The target is an ACB domain-containing protein from Protostomia.

Target sequence: MTEVQTFDEAVSRVRDLTQKPSDDELLELYGLFKQATEGDNTADRPGITNLKGRYKWDSWTAKKGLSKEDAQNEYVAKVKQLMTKYEHS

Starting binder: GQEEEEEEEEDEEDDDEDFDEDFTEEQLEKIYRELYKEYLELRQAMKSMSGSSSSSPETFLILLLDIRILERLLRKIARKLKKLKKEKQ

Folding the sequences together gives this model.
């Protein structure tokens, strides 16, 4: 009943998931978090000297167009999904 | 059972996207060493953050994600280096 309901709760609870989500699940959470807190990505895509940054840039840019409120709601939904998926581990 | 060997064929797209640049074997070896050094530094930072990081959940997510991306990149570079060494013989 008192599960994760707010964005702030979801951000705090991602630590409980720690090493369980896949890389792609973590990338999606990252993109939603950046969209929820900073809005649309307006930076240039990183070059070959920052290969790690390319993954992060792509995940944030994939959320372009979501309002901050919608991104917050999707973040909460995703954290709840992952908590259910991994609760038996 | 089942022989799940055929799912291995779907990993190539990530390698192609990341390494369409014309990296030489020497360049890839340099990149590997630099990424591995960063990886070790981030893991140490994660260990330090876990001891006192209850107040910054977004920083935790970013650090965890960076570590995971580096692990993926290191695997891809190692595989590419193995391929290039066979061609060079």
């Amino acid at each position: 009943m008192t599960e994760v309901q707010t964005f702030d709760e979801a951000v705090s609870r991602v630590r409980d998931l720690t090493q369980k989500p896949s890389d792609d699940e973590l990338l999606e959470l990252y993109g939603l978090f950046k969209q929820a807190t900073e809005g649309d990505n307006t930076a240039d895509r990183p070059g070959i000297t920052n290969l790690k940054g390319r993954y992060k840039w792509d995940s944030w840019t994939a959320k372009k167009g979501l309002s901050k409120e919608d991104a917050q709601n999707e973040y909460v939904a995703k954290v709840k999904q992952l908590m259910t998926k991994y609760e038996h581990s | 059972g089942q022989e799940e060997e055929e799912e291995e064929e779907e990993d190539e797209e990530d390698d192609d996207e990341d390494f369409d640049e014309d990296f030489t074997e020497e360049q890839l070896e340099k990149i590997y060493r630099e990424l591995y050094k960063e990886y070790l530094e981030l893991r140490q930072a994660m260990k330090s953050m876990s001891g006192s990081s209850s107040s910054s959940p977004e920083t935790f997510l970013i650090l965890l994600l960076d570590i995971r991306i580096l692990e993926r990149l290191l695997r891809k570079i190692a595989r590419k280096l193995k391929k290039l060494k066979k061609e060079k013989q």

All structures and changes in binding described here are predictions, not measurements.

## Trial 1: Asp15

Is phenylalanine in place of the binder's Asp15 expected to increase affinity for the target?

Yes, an increase is expected, and this design becomes the incumbent. The loop aspartate has no lasting partner, whereas phenylalanine rests against target Leu51, and nearby binder Phe19 now meets target Arg54 and Tyr55. Covering more nonpolar surface probably helps.

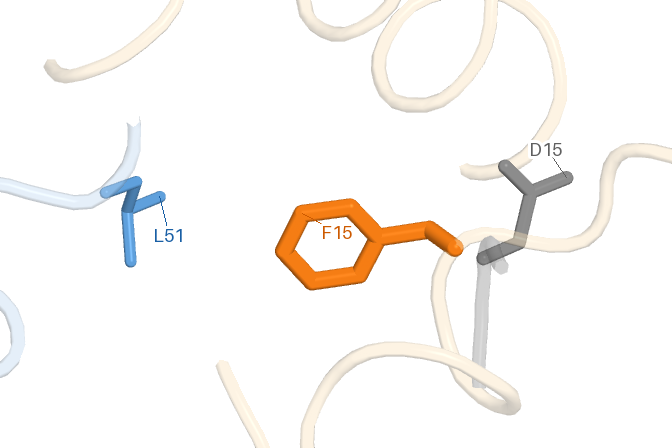
Phenylalanine (orange) in place of Asp15 (gray), with target Leu51 (blue). Here and below, any dashes link polar atoms that lie close in one sampled model; the description keeps to bonds found in a majority of the models.

## Trial 2: Arg72 and Lys76

Briefly, what is the expected effect of phenylalanine in place of Arg72 and arginine in place of Lys76, on the binder's second helix?

They are expected to diminish binding greatly, so the incumbent stays. Arg72 forms salt bridges with target Asp23 and Asp24, which phenylalanine cannot do. Lys76 grazes target Tyr55, while its replacement finds no steady partner. Lost charge pairing may matter, but neither replacement is tested alone.

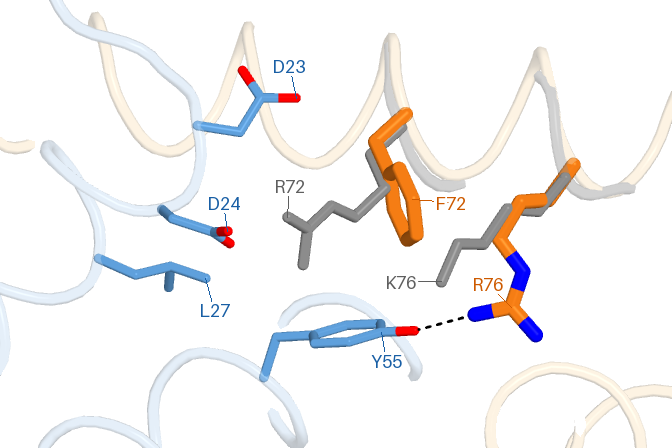
Phenylalanine in place of Arg72 and arginine in place of Lys76, with target Asp23, Asp24 and Tyr55.

## Trial 3: Ile62

What's the binding verdict on glutamate in place of the binder's Ile62?

Indifferent: no real change is predicted, and isoleucine stays. In the incumbent, this second-helix residue only brushes target Lys56. Glutamate forms no lasting contact despite its complementary charge, so little seems lost or gained.

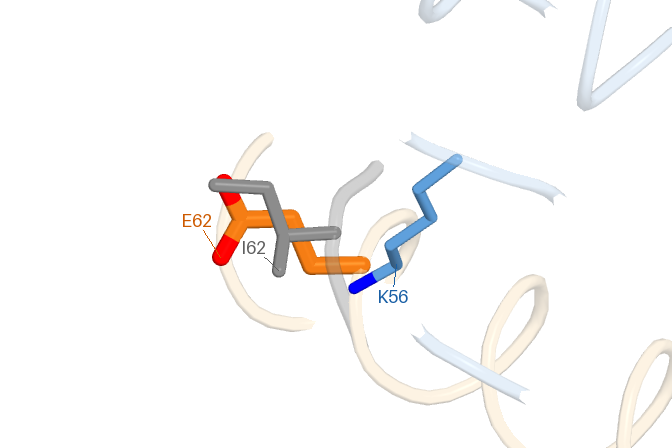
Glutamate in place of Ile62, with target Lys56.

## Trial 4: Phe15

Does methionine in place of the binder's Phe15 improve or worsen binding?

It worsens predicted binding, so phenylalanine remains. Methionine loses the contact with target Leu51, and binder Phe19 and Glu21 lose packing too. A flat ring may steady this loop better than a flexible nonpolar chain.

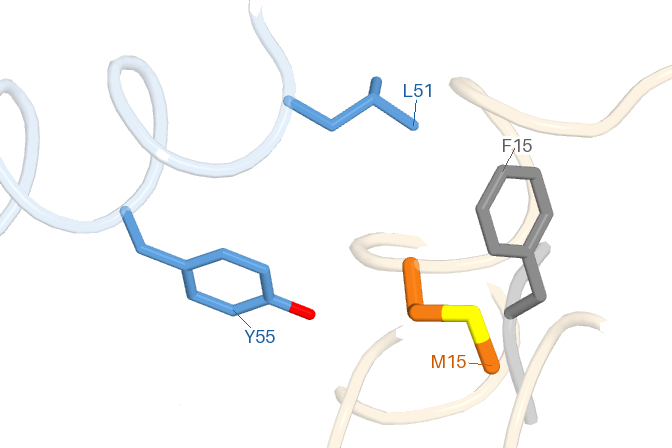
Methionine in place of Phe15, with target Leu51 and Tyr55.

## Trial 5: Glu38

Is lysine in place of the binder's Glu38 expected to increase affinity?

No; a large decrease is expected, and the incumbent stands. Glu38 reaches from the first helix to form a salt bridge with target Lys52. Lysine breaks that pair and probably adds repulsion, while binder Phe15 and Phe19 also lose contacts.

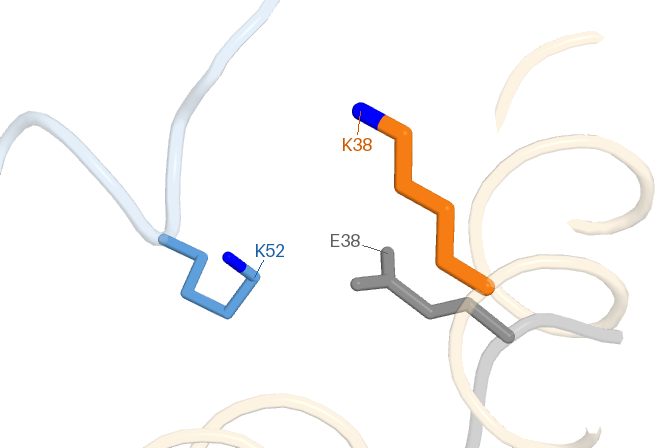
Lysine in place of Glu38, with target Lys52.

## Trial 6: Lys76

In short, what should histidine in place of the binder's Lys76 do to binding?

It is expected to diminish binding sharply and is dropped. Lysine's faint contact with target Tyr55 disappears, binder Asp18 loses its hydrogen bond and packing with that tyrosine, and binder Phe19 leaves target Arg54. The effect may be indirect, since the lysine's own contact hardly explains its size.

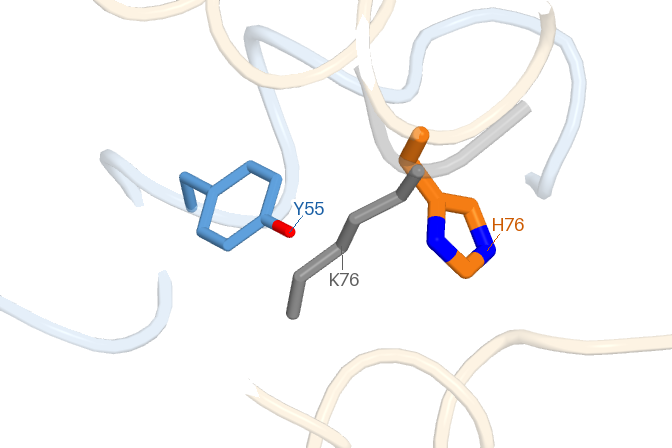
Histidine in place of Lys76, with target Tyr55.

## Trial 7: Asp18 and Ser55

What's the verdict on valine in place of Asp18 and arginine in place of Ser55, both in binder loops?

Unfavorable: weaker binding is predicted, so neither is kept. Valine lies against target Leu51, Arg54 and Tyr55 and gains a backbone hydrogen bond to Arg54, but gives up aspartate's hydrogen bond to Tyr55. Arginine trades serine's hydrogen bonds to target Arg15 for a like charge beside it. Binder Phe15 and Phe19 also lose packing. Either replacement could be responsible.

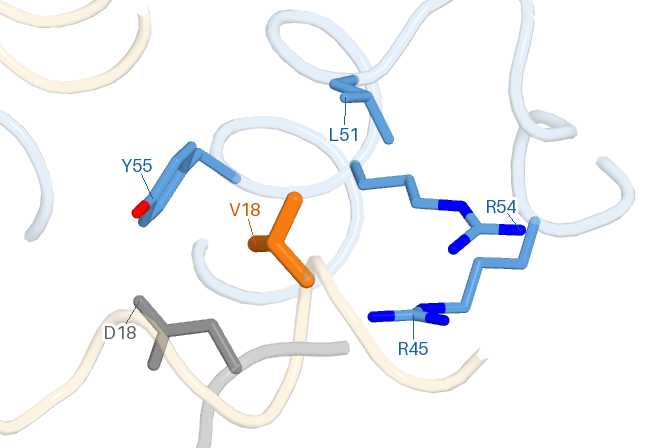
Valine in place of Asp18, with target Leu51, Arg54 and Tyr55.

## Trial 8: Leu64 and Arg68

Can you tell me whether phenylalanine in place of Leu64, with threonine in place of Arg68, improves or worsens binding?

This pair on the binder's second helix greatly worsens predicted binding, and the incumbent holds. Phenylalanine keeps touching target Leu26 but exchanges Gln19 for Lys20 and Pro21. Threonine still meets target Asp23 and Leu26, yet lacks arginine's hydrogen bonds to the target backbone at Gln19 and Pro21. Its shorter reach may be costly, though the two effects cannot be separated.

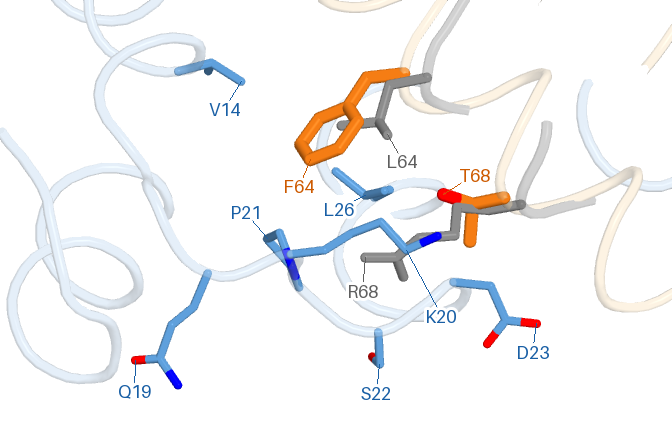
Phenylalanine in place of Leu64 and threonine in place of Arg68, with target Gln19, Pro21, Asp23 and Leu26.

## Trial 9: Ile69

Is glutamate in place of the binder's Ile69 expected to raise affinity?

No; a steep fall is expected, so isoleucine stays. From the second helix it nestles among target Leu27, Lys52, Tyr55 and Lys56. With glutamate, no reliable bound arrangement emerges, leaving its contacts unknown. Burying a charge here probably costs more than the nearby lysines repay.

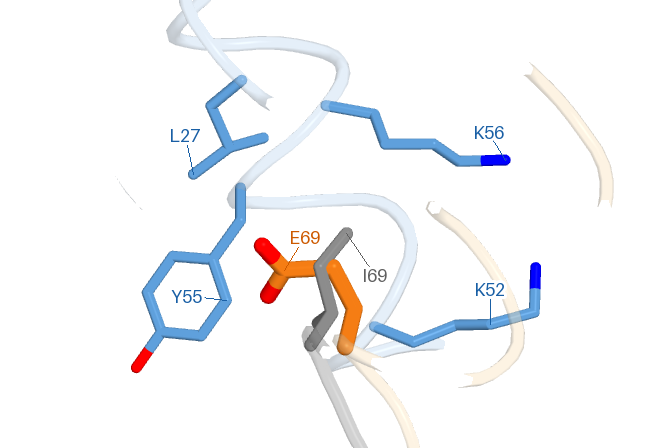
Glutamate in place of Ile69, with target Leu27, Lys52, Tyr55 and Lys56.

## Trial 10: Glu58 and Leu61

A short answer, please: what is expected from glutamine in place of Glu58 and phenylalanine in place of Leu61, early in the binder's second helix?

They are expected to enhance binding, and both join Phe15 in the new incumbent. Glutamine lies against target Phe33 as glutamate does. Where leucine meets only target Val14, phenylalanine also reaches Leu26, Leu29 and Tyr30, and binder Ile62 regains contact with that tyrosine. Better filling of this hydrophobic pocket is a plausible reason, but removing the charge may also contribute.

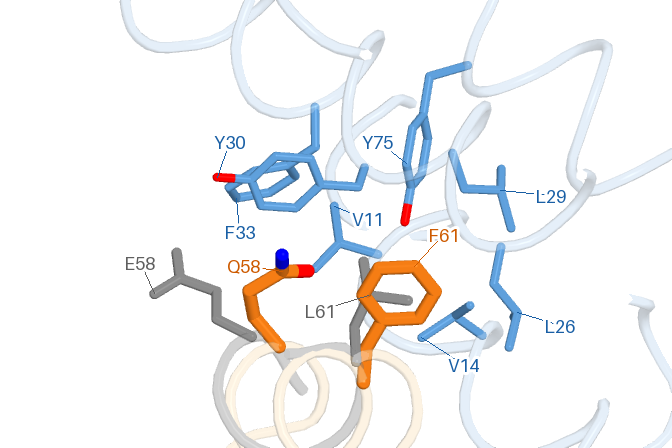
Glutamine in place of Glu58 and phenylalanine in place of Leu61, with target Val14, Leu26, Leu29, Tyr30 and Phe33.

## Trial 11: Leu73

What's the binding verdict on isoleucine in place of the binder's Leu73?

Unfavorable: modelled binding is weaker, and leucine remains. Both isomers touch target Leu51, Lys52 and Tyr55 from the second helix. Binder Lys76 gains a hydrogen bond to that tyrosine, but binder Phe19 loses packing and Glu21 loses its salt bridge to target Arg54. Branching nearer the backbone may unsettle the neighboring loop.

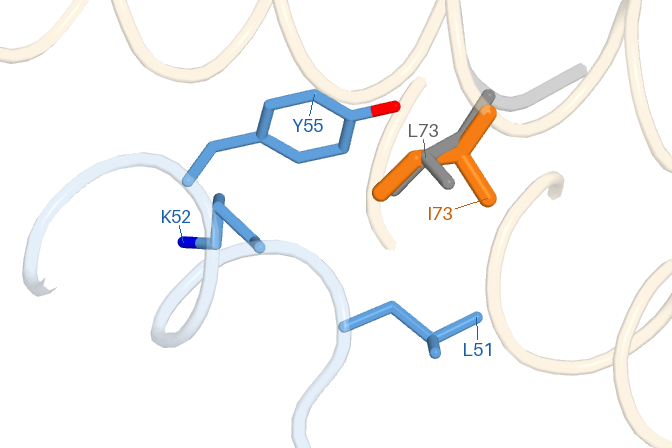
Isoleucine in place of Leu73, with target Leu51, Lys52 and Tyr55.

## Trial 12: Phe19

Does isoleucine in place of the binder's Phe19 improve or worsen binding?

It is predicted to worsen it, so the incumbent stays. The ring spans target Leu51, Arg54 and Tyr55, while isoleucine holds none of them. The loop seems to need a broad aromatic face here.

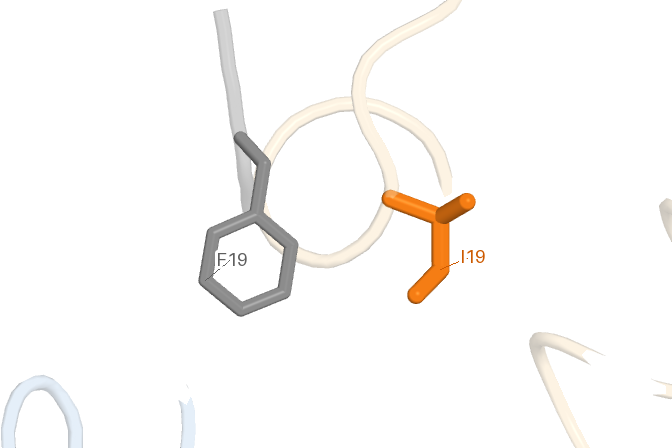
Isoleucine in place of Phe19, with the old binder laid onto the new pose and no target residue near enough to draw.

## Trial 13: Phe60

Is glutamate in place of the binder's Phe60 expected to increase affinity?

No; essentially no change is expected, and phenylalanine is retained. Its ring, on the second helix, leans on target Arg15, whereas glutamate forms a salt bridge with it. The two ways of engaging arginine appear comparable here.

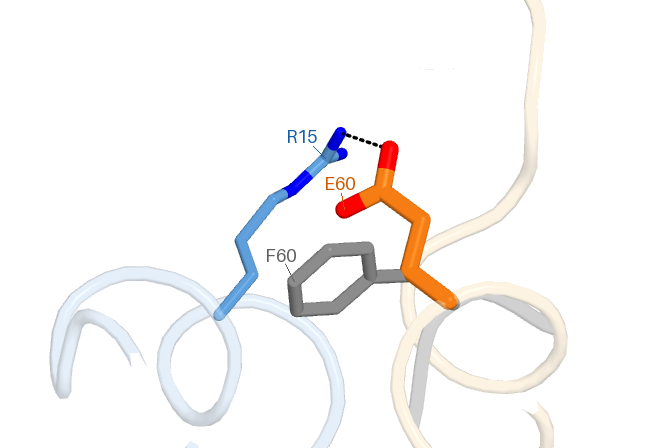
Glutamate in place of Phe60, with target Arg15.

## Trial 14: Lys30

Briefly, how should arginine in place of the binder's Lys30 affect binding?

It is expected to have no real effect, and the incumbent stands. Neither side chain engages the target steadily from this first-helix position, and the charge is unchanged.

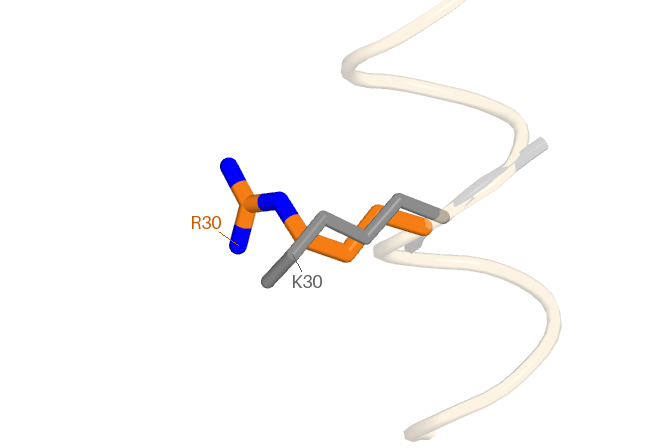
Arginine in place of Lys30, with no target residue near enough to draw.

## Trial 15: Glu21

What's the verdict on alanine in place of the binder's Glu21?

Unfavorable: computed binding is weaker, so glutamate stays. It rests on target Ile48 and pairs with Arg54, and small, uncharged alanine does neither. Binder Asp18 and Phe19 also lose packing, suggesting that Glu21 anchors their shared loop.

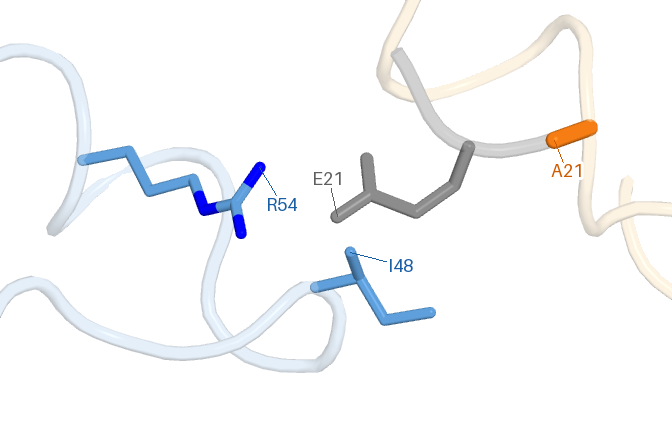
Alanine in place of Glu21, with target Ile48 and Arg54.

## Trial 16: Phe60 and Leu73

Does glutamate in place of the binder's Phe60, combined with isoleucine in place of Leu73, improve or worsen binding?

It worsens predicted binding, and neither is adopted. Glutamate again pairs with target Arg15, and isoleucine keeps leucine's partners, while binder Phe19 slips from target Arg54. The single replacements point to isoleucine as the likely cause.

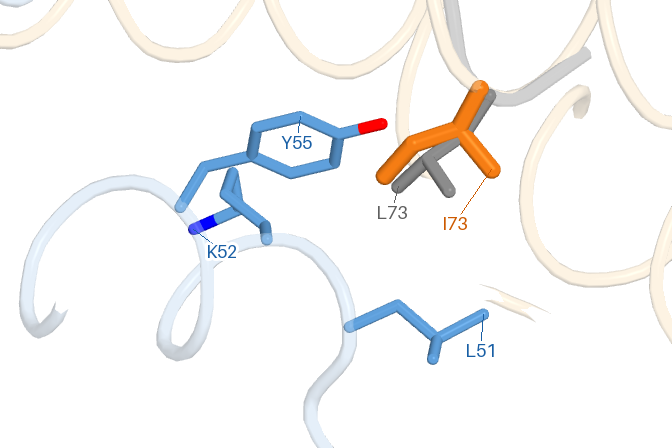
Isoleucine in place of Leu73, with target Leu51, Lys52 and Tyr55.

## The resulting design

The best design carries phenylalanine in place of Asp15, glutamine in place of Glu58 and phenylalanine in place of Leu61. It is predicted to bind far better than the starting binder.

Final binder: GQEEEEEEEEDEEDFDEDFDEDFTEEQLEKIYRELYKEYLELRQAMKSMSGSSSSSPQTFFILLLDIRILERLLRKIARKLKKLKKEKQ

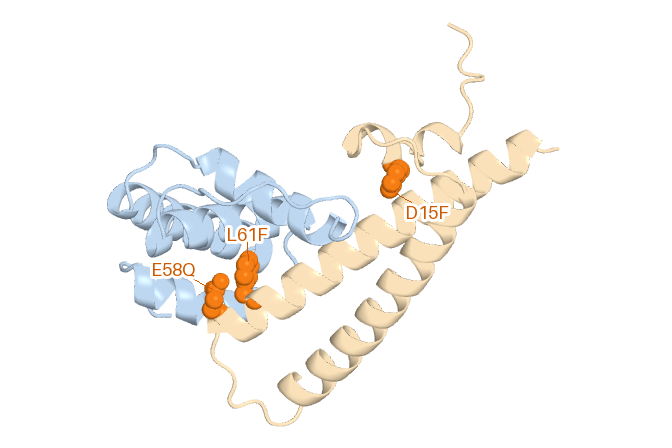
The whole final complex, with the target pale blue, the binder pale orange and the replaced side chains as orange spheres.

What does this target want from a binder?

The predictions favor a nonpolar face on the binder's second helix. Phe61, Leu64 and Leu65 cover the patch around target Leu26 and Tyr30, while binder Ile69 and Leu73 meet target Lys52 and Tyr55. Around this core they favor complementary polar groups: binder Glu38 and Asp66 at target Lys52, binder Arg72 at target Asp23 and Asp24, and binder Arg68 reaching the target backbone. In the binder's loop, they favor aromatic rings at 15 and 19 against target Leu51, and glutamate at 21 for target Arg54.

Binder positions 30, 60 and 62 tolerate the replacements tried. The predictions argue against lysine at 38, glutamate at 69, isoleucine at 73, histidine at 76, and replacements that loosen the loop from target Leu51, Arg54 and Tyr55.